Interviewer: What is the target, and where does the binder sit?

Designer: It is a bacterial [ribosomal protein bS18]-alanine N-acetyltransferase. A 63-residue minibinder lays its second and third helices across several target strands and a neighbouring helix and loop. Nothing here is measured: structures and outcomes alike are predictions.

Interviewer: The target sequence is: MASDVQIRLMDIPDIDGVLDVEHDSFPTPWTREAFYNEITKNQYAYYLVAVDGEKVIGYCGLWVIVDSSHITNIAVHSSMRREGIGEALLHGSMEMARMLGAERISLEVRVSNEPAQAMYRKFGFENGGIRKQYYTDNQEDALVMWVKL

The starting binder is: MTKEEKRKVLKIVKKEKEELKKNPEPSGKFLLYLIILALIAAYEKGDDEMFEYFNGFYPAYKA

Predicted starting complex, target first:
């Protein structure tokens, strides 16, 4: 992991920094209200941030419900990619899912996003299906991936 | 949402839960399954705010 990056639970003051990462990373970003609602209203949500000092440089959203978990989003600011931060966020989310009793974890990823898919395969994720035209910006299919924890 | 509207949603999602269990290979519906689990749990706890929150996701992920 590069420099003094810390992985920790997201809190309300982190939302602005998470929005910066979100707008850097996605063509259809979530709103401030969506993040606020996730961390204040969703008892199953466990969001992690990667912080360099006080600056949010990445985040990962996780839902854990009963014996199942799902990564809702994972993003690293483009200025900090390829420093192992995405892998640290993924590792932290999988450990949290295990501690909370999840027996599996799943996610969606663009079929064109080969680097992300390669990272997930290193962590044991397998192909679990295709969601046709899942991404609304360009109608790209999503590859669903999952792994037993 | 009214109590009756919640009951109608609950009946639908419980049926869909059973269909998803019969097909254990995930066919791209992992997130829908989690939303359904959350709706059922919220209803059973009487947590109207949580129920309405997850019901807002349900139409978007049903496909």

What happens with L31M/L34R?

Designer: Both leucines, in the binder's second helix, touch target W63 and H70, and L34 also meets target I65, S68 and S69. The mutant underperforms badly in silico, with no reliable pose. Burying a charged arginine may be costly, but the swaps aren't separated.

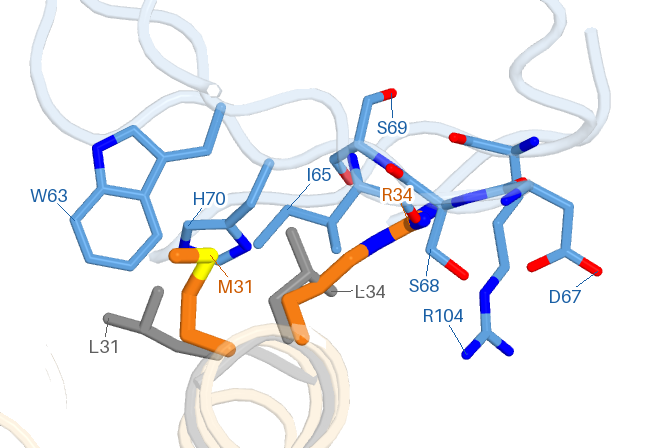
L31M/L34R overlaid on the earlier pose, with old side chains gray, new ones orange, and target residues, including W63, I65 and H70, blue. Throughout, dashed lines are the polar contacts of just the one model drawn; the discussion ignores those that don't recur across predictions.

Interviewer: And K29Y/D47T?

Designer: Both sit in binder loops: K29 has no stable partner, and D47 grazes target Q43. This pair underperforms heavily. No dependable pose emerges, and such sparse contacts don't explain why.

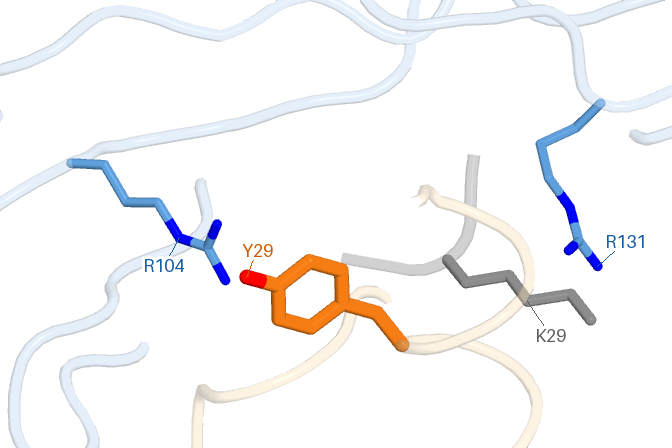
K29Y overlaid on the earlier pose, near target R104 and R131.

Interviewer: What about M50W/A63M?

Designer: M50, in the binder's third helix, rests against target N42 and Q43, while the binder's terminal A63 brushes target R131. The mutant greatly underperforms and cannot be placed confidently. Tryptophan may be too bulky, though either swap could be responsible.

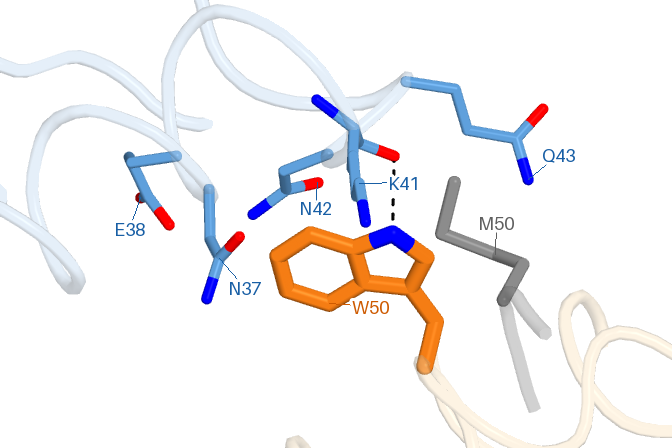
M50W near target K41, N42 and Q43.

Interviewer: Suppose that methionine beside target N42 and Q43 becomes glutamine, M50Q.

Designer: It comes out about level, so methionine stays. Glutamine keeps the contact with target Q43 and hydrogen-bonds to the backbone of target K41, while binder L37 picks up target V66. The new bond may offset lost packing.

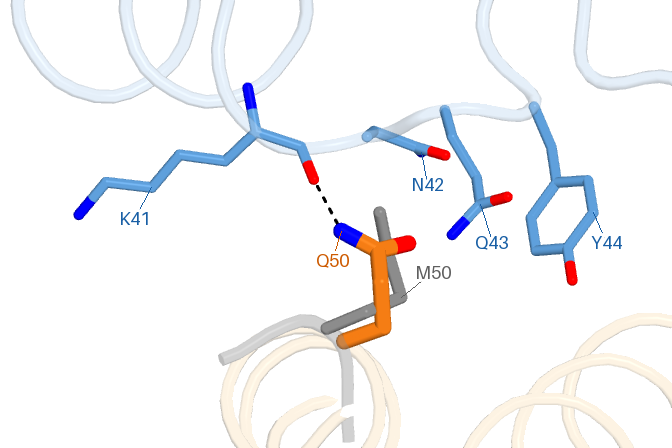
M50Q beside target K41, N42, Q43 and Y44.

Interviewer: How does L34V fare?

Designer: The leucine spans target W63, I65, S68, S69 and H70. Shortening it makes little difference in silico, and the swap isn't kept. Valine reaches only W63 and I65 of those, while binder L31 gains target E108, perhaps compensating.

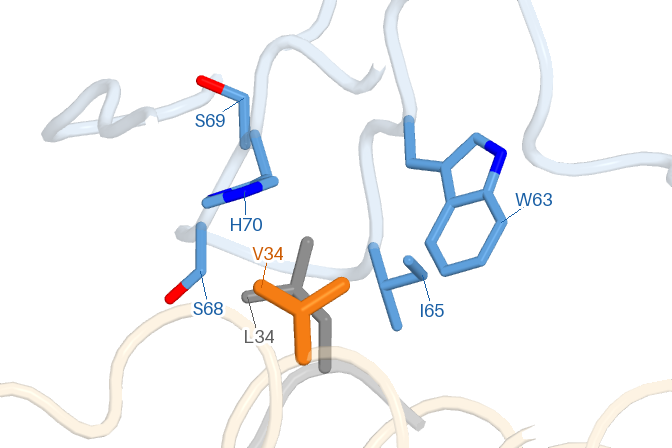
L34V with target W63, I65, S68, S69 and H70.

Interviewer: And Y53E?

Designer: This third-helix tyrosine lies against target N37, E38, K41 and N42, hydrogen-bonding to E38's side chain and backbone. The mutant underperforms by a wide margin, without a trustworthy pose. Glutamate removes the ring and probably puts like charges together at target E38.

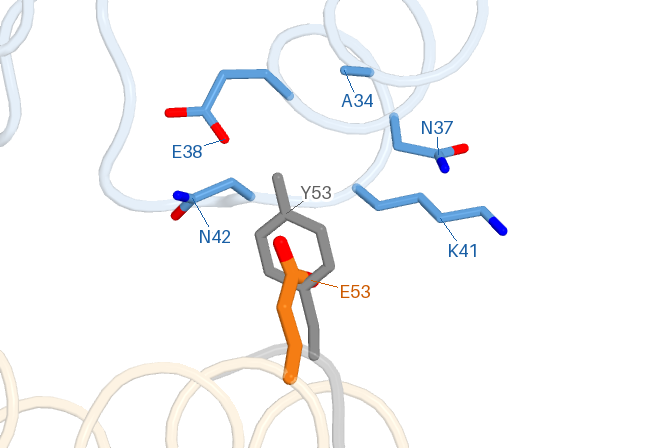
Y53E near target N37, E38, K41 and N42.

Interviewer: What does D47S do?

Designer: The loop aspartate only skims target Q43. Serine there underperforms severely, leaving the placement uncertain. Contacts don't account for that. Aspartate may stabilise the turn between binder helices, which would also fit the mutant containing D47T.

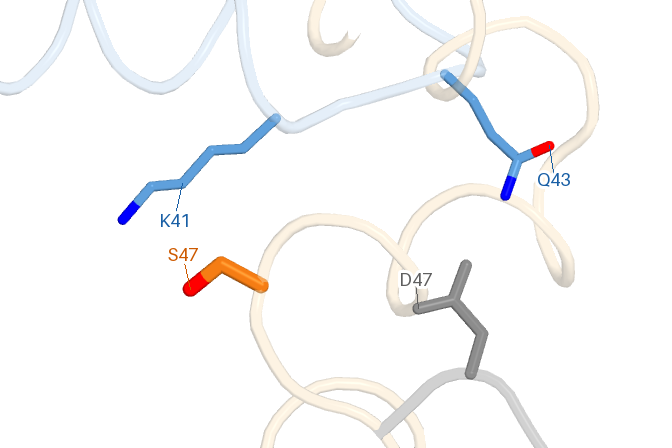
D47S overlaid on the earlier pose, near target K41 and Q43.

Interviewer: And M50Y, at the methionine touching target N42 and Q43?

Designer: In silico it underperforms sharply, with no convincing pose. Since glutamine is tolerated and both aromatic mutants fare poorly, this spot seems to suit a slender, flexible side chain.

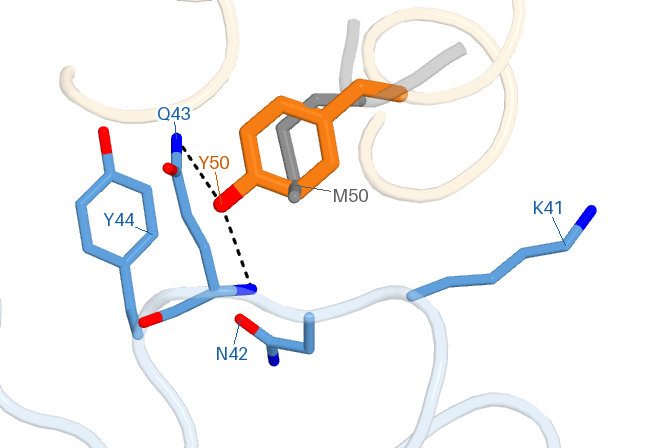
M50Y beside target K41, N42, Q43 and Y44.

Interviewer: What about A41L?

Designer: This second-helix alanine just reaches target Y44. The mutant outperforms the start in silico and becomes the working design. Leucine lightly touches target Y44, I65 and V66, plausibly covering more of that hydrophobic patch, although binder L34 loses target H70.

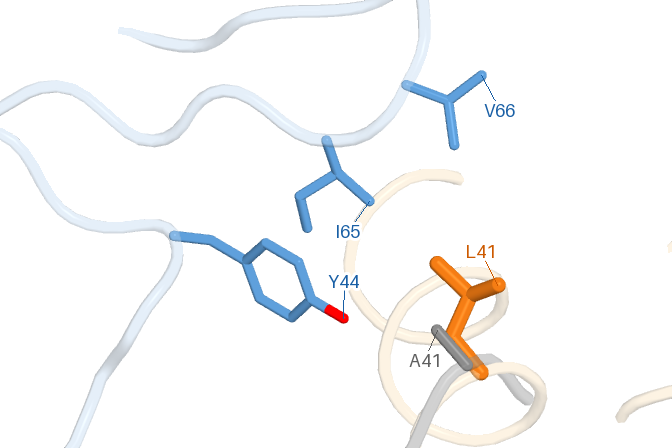
A41L with target Y44, I65 and V66.

Interviewer: How does L34V do on this background?

Designer: Here the leucine lies against target I65, S68 and S69. Valine underperforms, so leucine stays. Valine meets target W63 and I65, and binder A38 gains target I65. Losing the serines might matter, but that loss was harmless earlier, so context seems important.

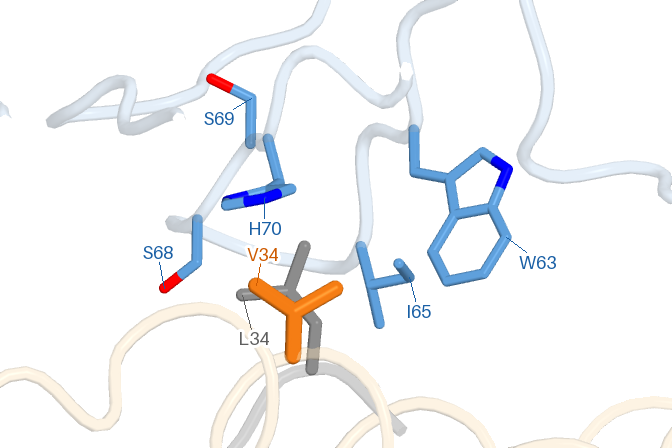
L34V among target W63, I65, S68, S69 and H70.

Interviewer: And Y53F/F54V?

Designer: Binder Y53 hydrogen-bonds to target E38 and touches its neighbours, while binder F54 nestles against target N42, Y44 and W63. The pair strongly underperforms, and its pose is unresolved. One swap removes a hydroxyl and the other a ring, and either loss could be to blame.

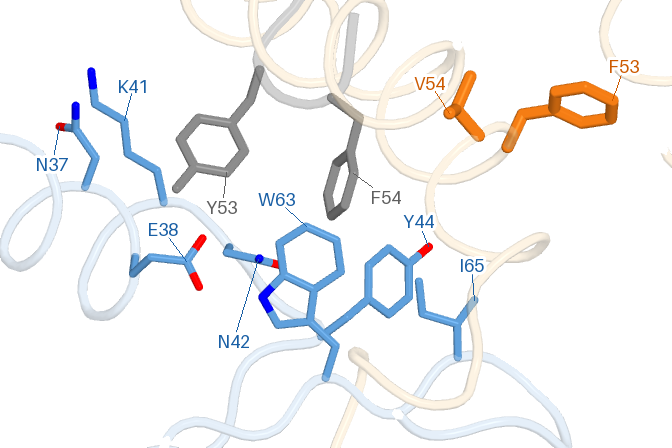
Y53F/F54V overlaid on the earlier pose, near target E38, N42, Y44 and W63.

Interviewer: What happens with G28L/F57Y?

Designer: The loop glycine shares a backbone hydrogen bond with target G128, and the third-helix phenylalanine leans on target W63. This mutant underperforms badly, with no reliable placement. Leucine could restrict the loop, or the added hydroxyl could sit poorly against tryptophan.

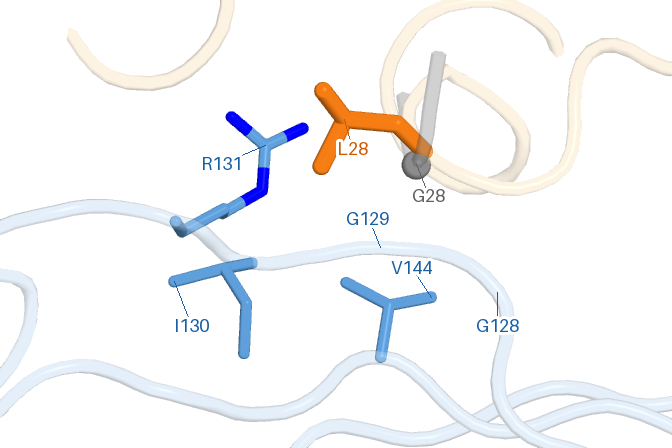
G28L near target G128, R131 and V144.

Interviewer: And P24I?

Designer: This proline in the binder's first helix has no lasting target contact. Isoleucine outperforms it in silico and joins A41L in the working design. It grazes target R104, binder K45 gains a hydrogen bond to target Q43, and binder G28 loses its bond to target G128. Removing proline may let the nearby backbone settle differently.

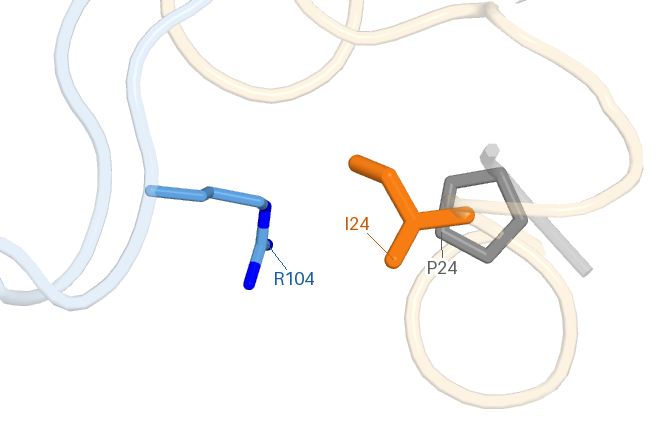
P24I beside target R104.

Interviewer: What about L34V/M50Q together?

Designer: Binder L34 now touches target W63, I65, S68, S69 and H70, and binder M50 meets target Q43 and Y44. The combination outperforms the working design, and both swaps carry forward. Valine retains target W63, I65 and S68. Glutamine keeps methionine's partners and hydrogen-bonds to the backbones of target K41 and Q43. Binder L31 gains target E108, while binder K45 loses its bond. Glutamine's bonds may help, but neither swap helped alone on earlier backgrounds, so neither gets sole credit.

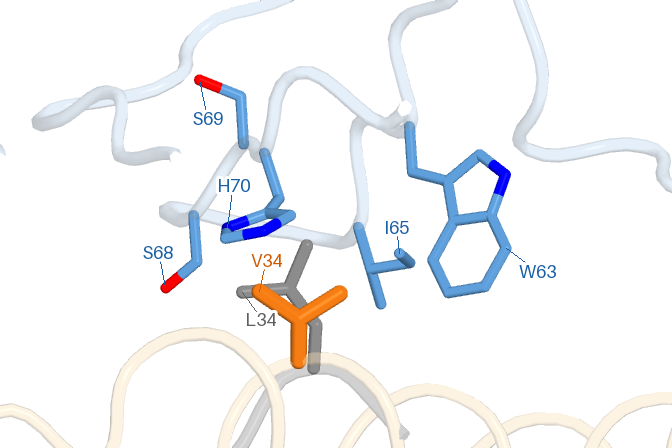
L34V facing target W63, I65, S68, S69 and H70.

Interviewer: How does F30M/F57K fare?

Designer: F30, in the binder's second helix, covers target R104, S106, V144 and W146, and binder F57 meets target W63. The mutant underperforms by a long way. Methionine loses target V144, while lysine still touches target W63. Binder E25 gains a salt bridge to target R104 and binder I35 reaches target W63, apparently too little to replace the aromatic packing.

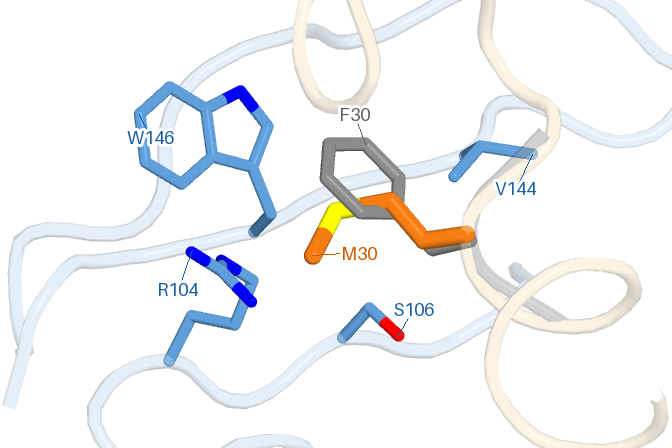
F30M with target R104, S106, V144 and W146.

Interviewer: And K29Y/V34E?

Designer: The lysine brushes target R131, and the valine contacts target W63, I65 and S68. Together the swaps greatly underperform in silico. Tyrosine rests on target R131, which also bonds to binder Y61. Glutamate touches target S68 and S69, bonding to the latter's backbone, but leaves the hydrophobic pair. Binder L31, L41 and D47 also lose contacts. Charge at 34 may be unsuitable, though K29Y appeared in another poor mutant too.

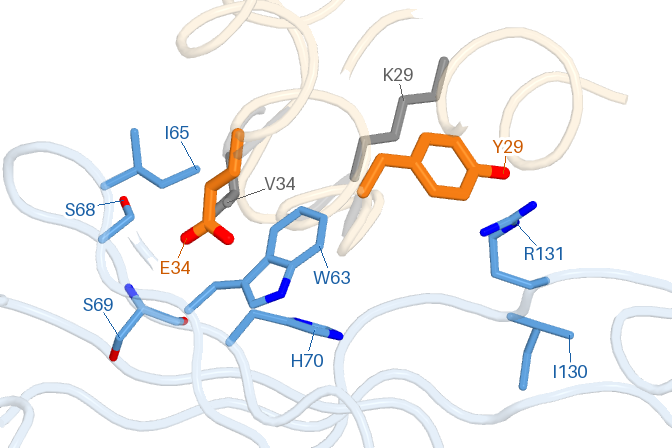
K29Y/V34E near target W63, I65, S68, S69 and R131.

Interviewer: What does L10I do?

Designer: This first-helix leucine has no regular target partner. The result is essentially a tie, so it stays. Isoleucine makes no steady contact either, and probably serves the fold similarly.

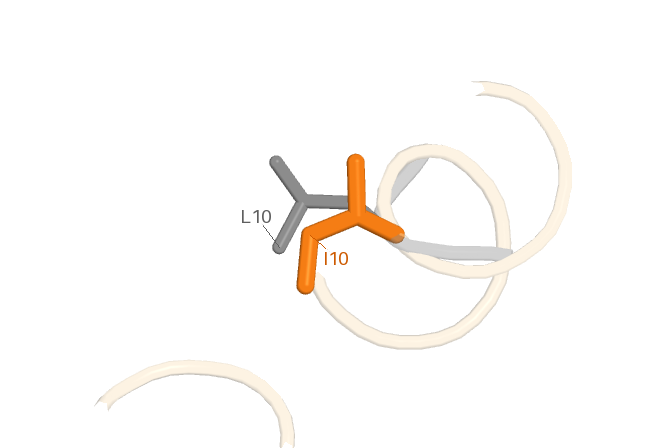
L10I, with no target residue close enough to draw.

Interviewer: And R7K?

Designer: The arginine, also in the first helix, lies away from the target. Performance is about unchanged, and the swap is dropped. Lysine remains outside the interface and keeps the positive charge, which likely explains the tolerance.

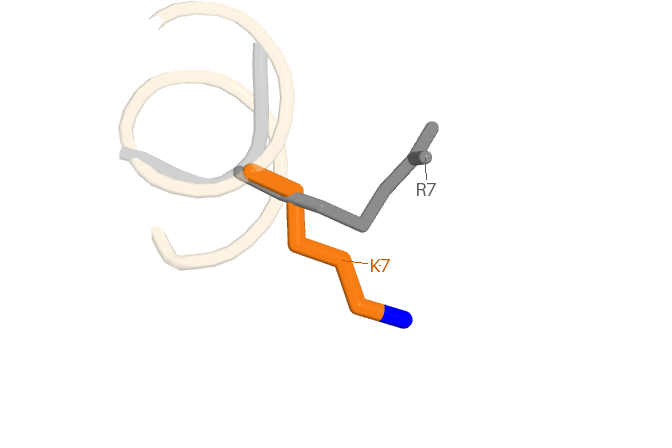
R7K, with no target residue within drawing range.

Interviewer: What about N55L/P59D?

Designer: Neither third-helix residue consistently touches the target. The mutant outperforms the working design in silico, and both swaps are kept. The new residues make no steady contacts either. Binder L31 loses target E108, binder V34 loses target I65, and binder Q50 loses its backbone bond with target Q43, so contacts don't explain the gain. Replacing proline might steady the helix, but that swap isn't isolated.

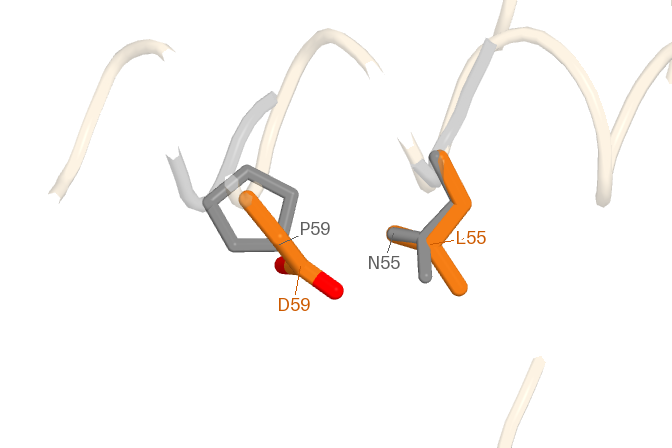
N55L/P59D, with no target residue near enough to show.

Interviewer: Which design is best overall?

Designer: The one carrying P24I/L34V/A41L/M50Q/N55L/P59D. It far outperforms the start in silico, and its interface is confidently predicted.

Its sequence is: MTKEEKRKVLKIVKKEKEELKKNIEPSGKFLLYVIILALILAYEKGDDEQFEYFLGFYDAYKA

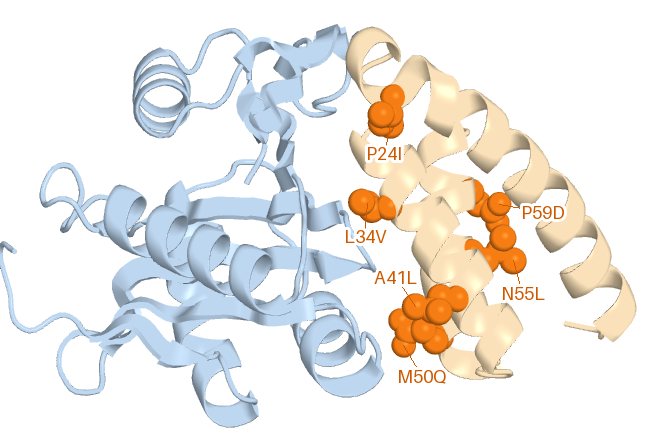
The final complex, with the target pale blue, the binder pale orange, and side chains that differ from the start as orange spheres.

Interviewer: So what does this target want from a binder?

Designer: The predictions favor aromatic anchors: F30 against target R104, S106, V144 and W146, F54 and F57 around target W63, and Y53 hydrogen-bonding to target E38. Between them sit aliphatic residues, with L31 on target W63 and H70, L37 on target I65, and A38 and L41 on target Y44. Binder position 34 takes leucine or valine, depending on context.

At the polar edge, they favor aspartate at 47 beside target Q43, and a slim residue at 50, such as glutamine reaching the target's backbone. Isoleucine suits position 24, beside target R104, and the N55L/P59D pair helps without direct contact. They argue against aromatics at 50, serine at 47 and glutamate at 53. With less certainty, because those swaps came in pairs, they also disfavor charge at 34 and removing the rings at 30, 54 and 57.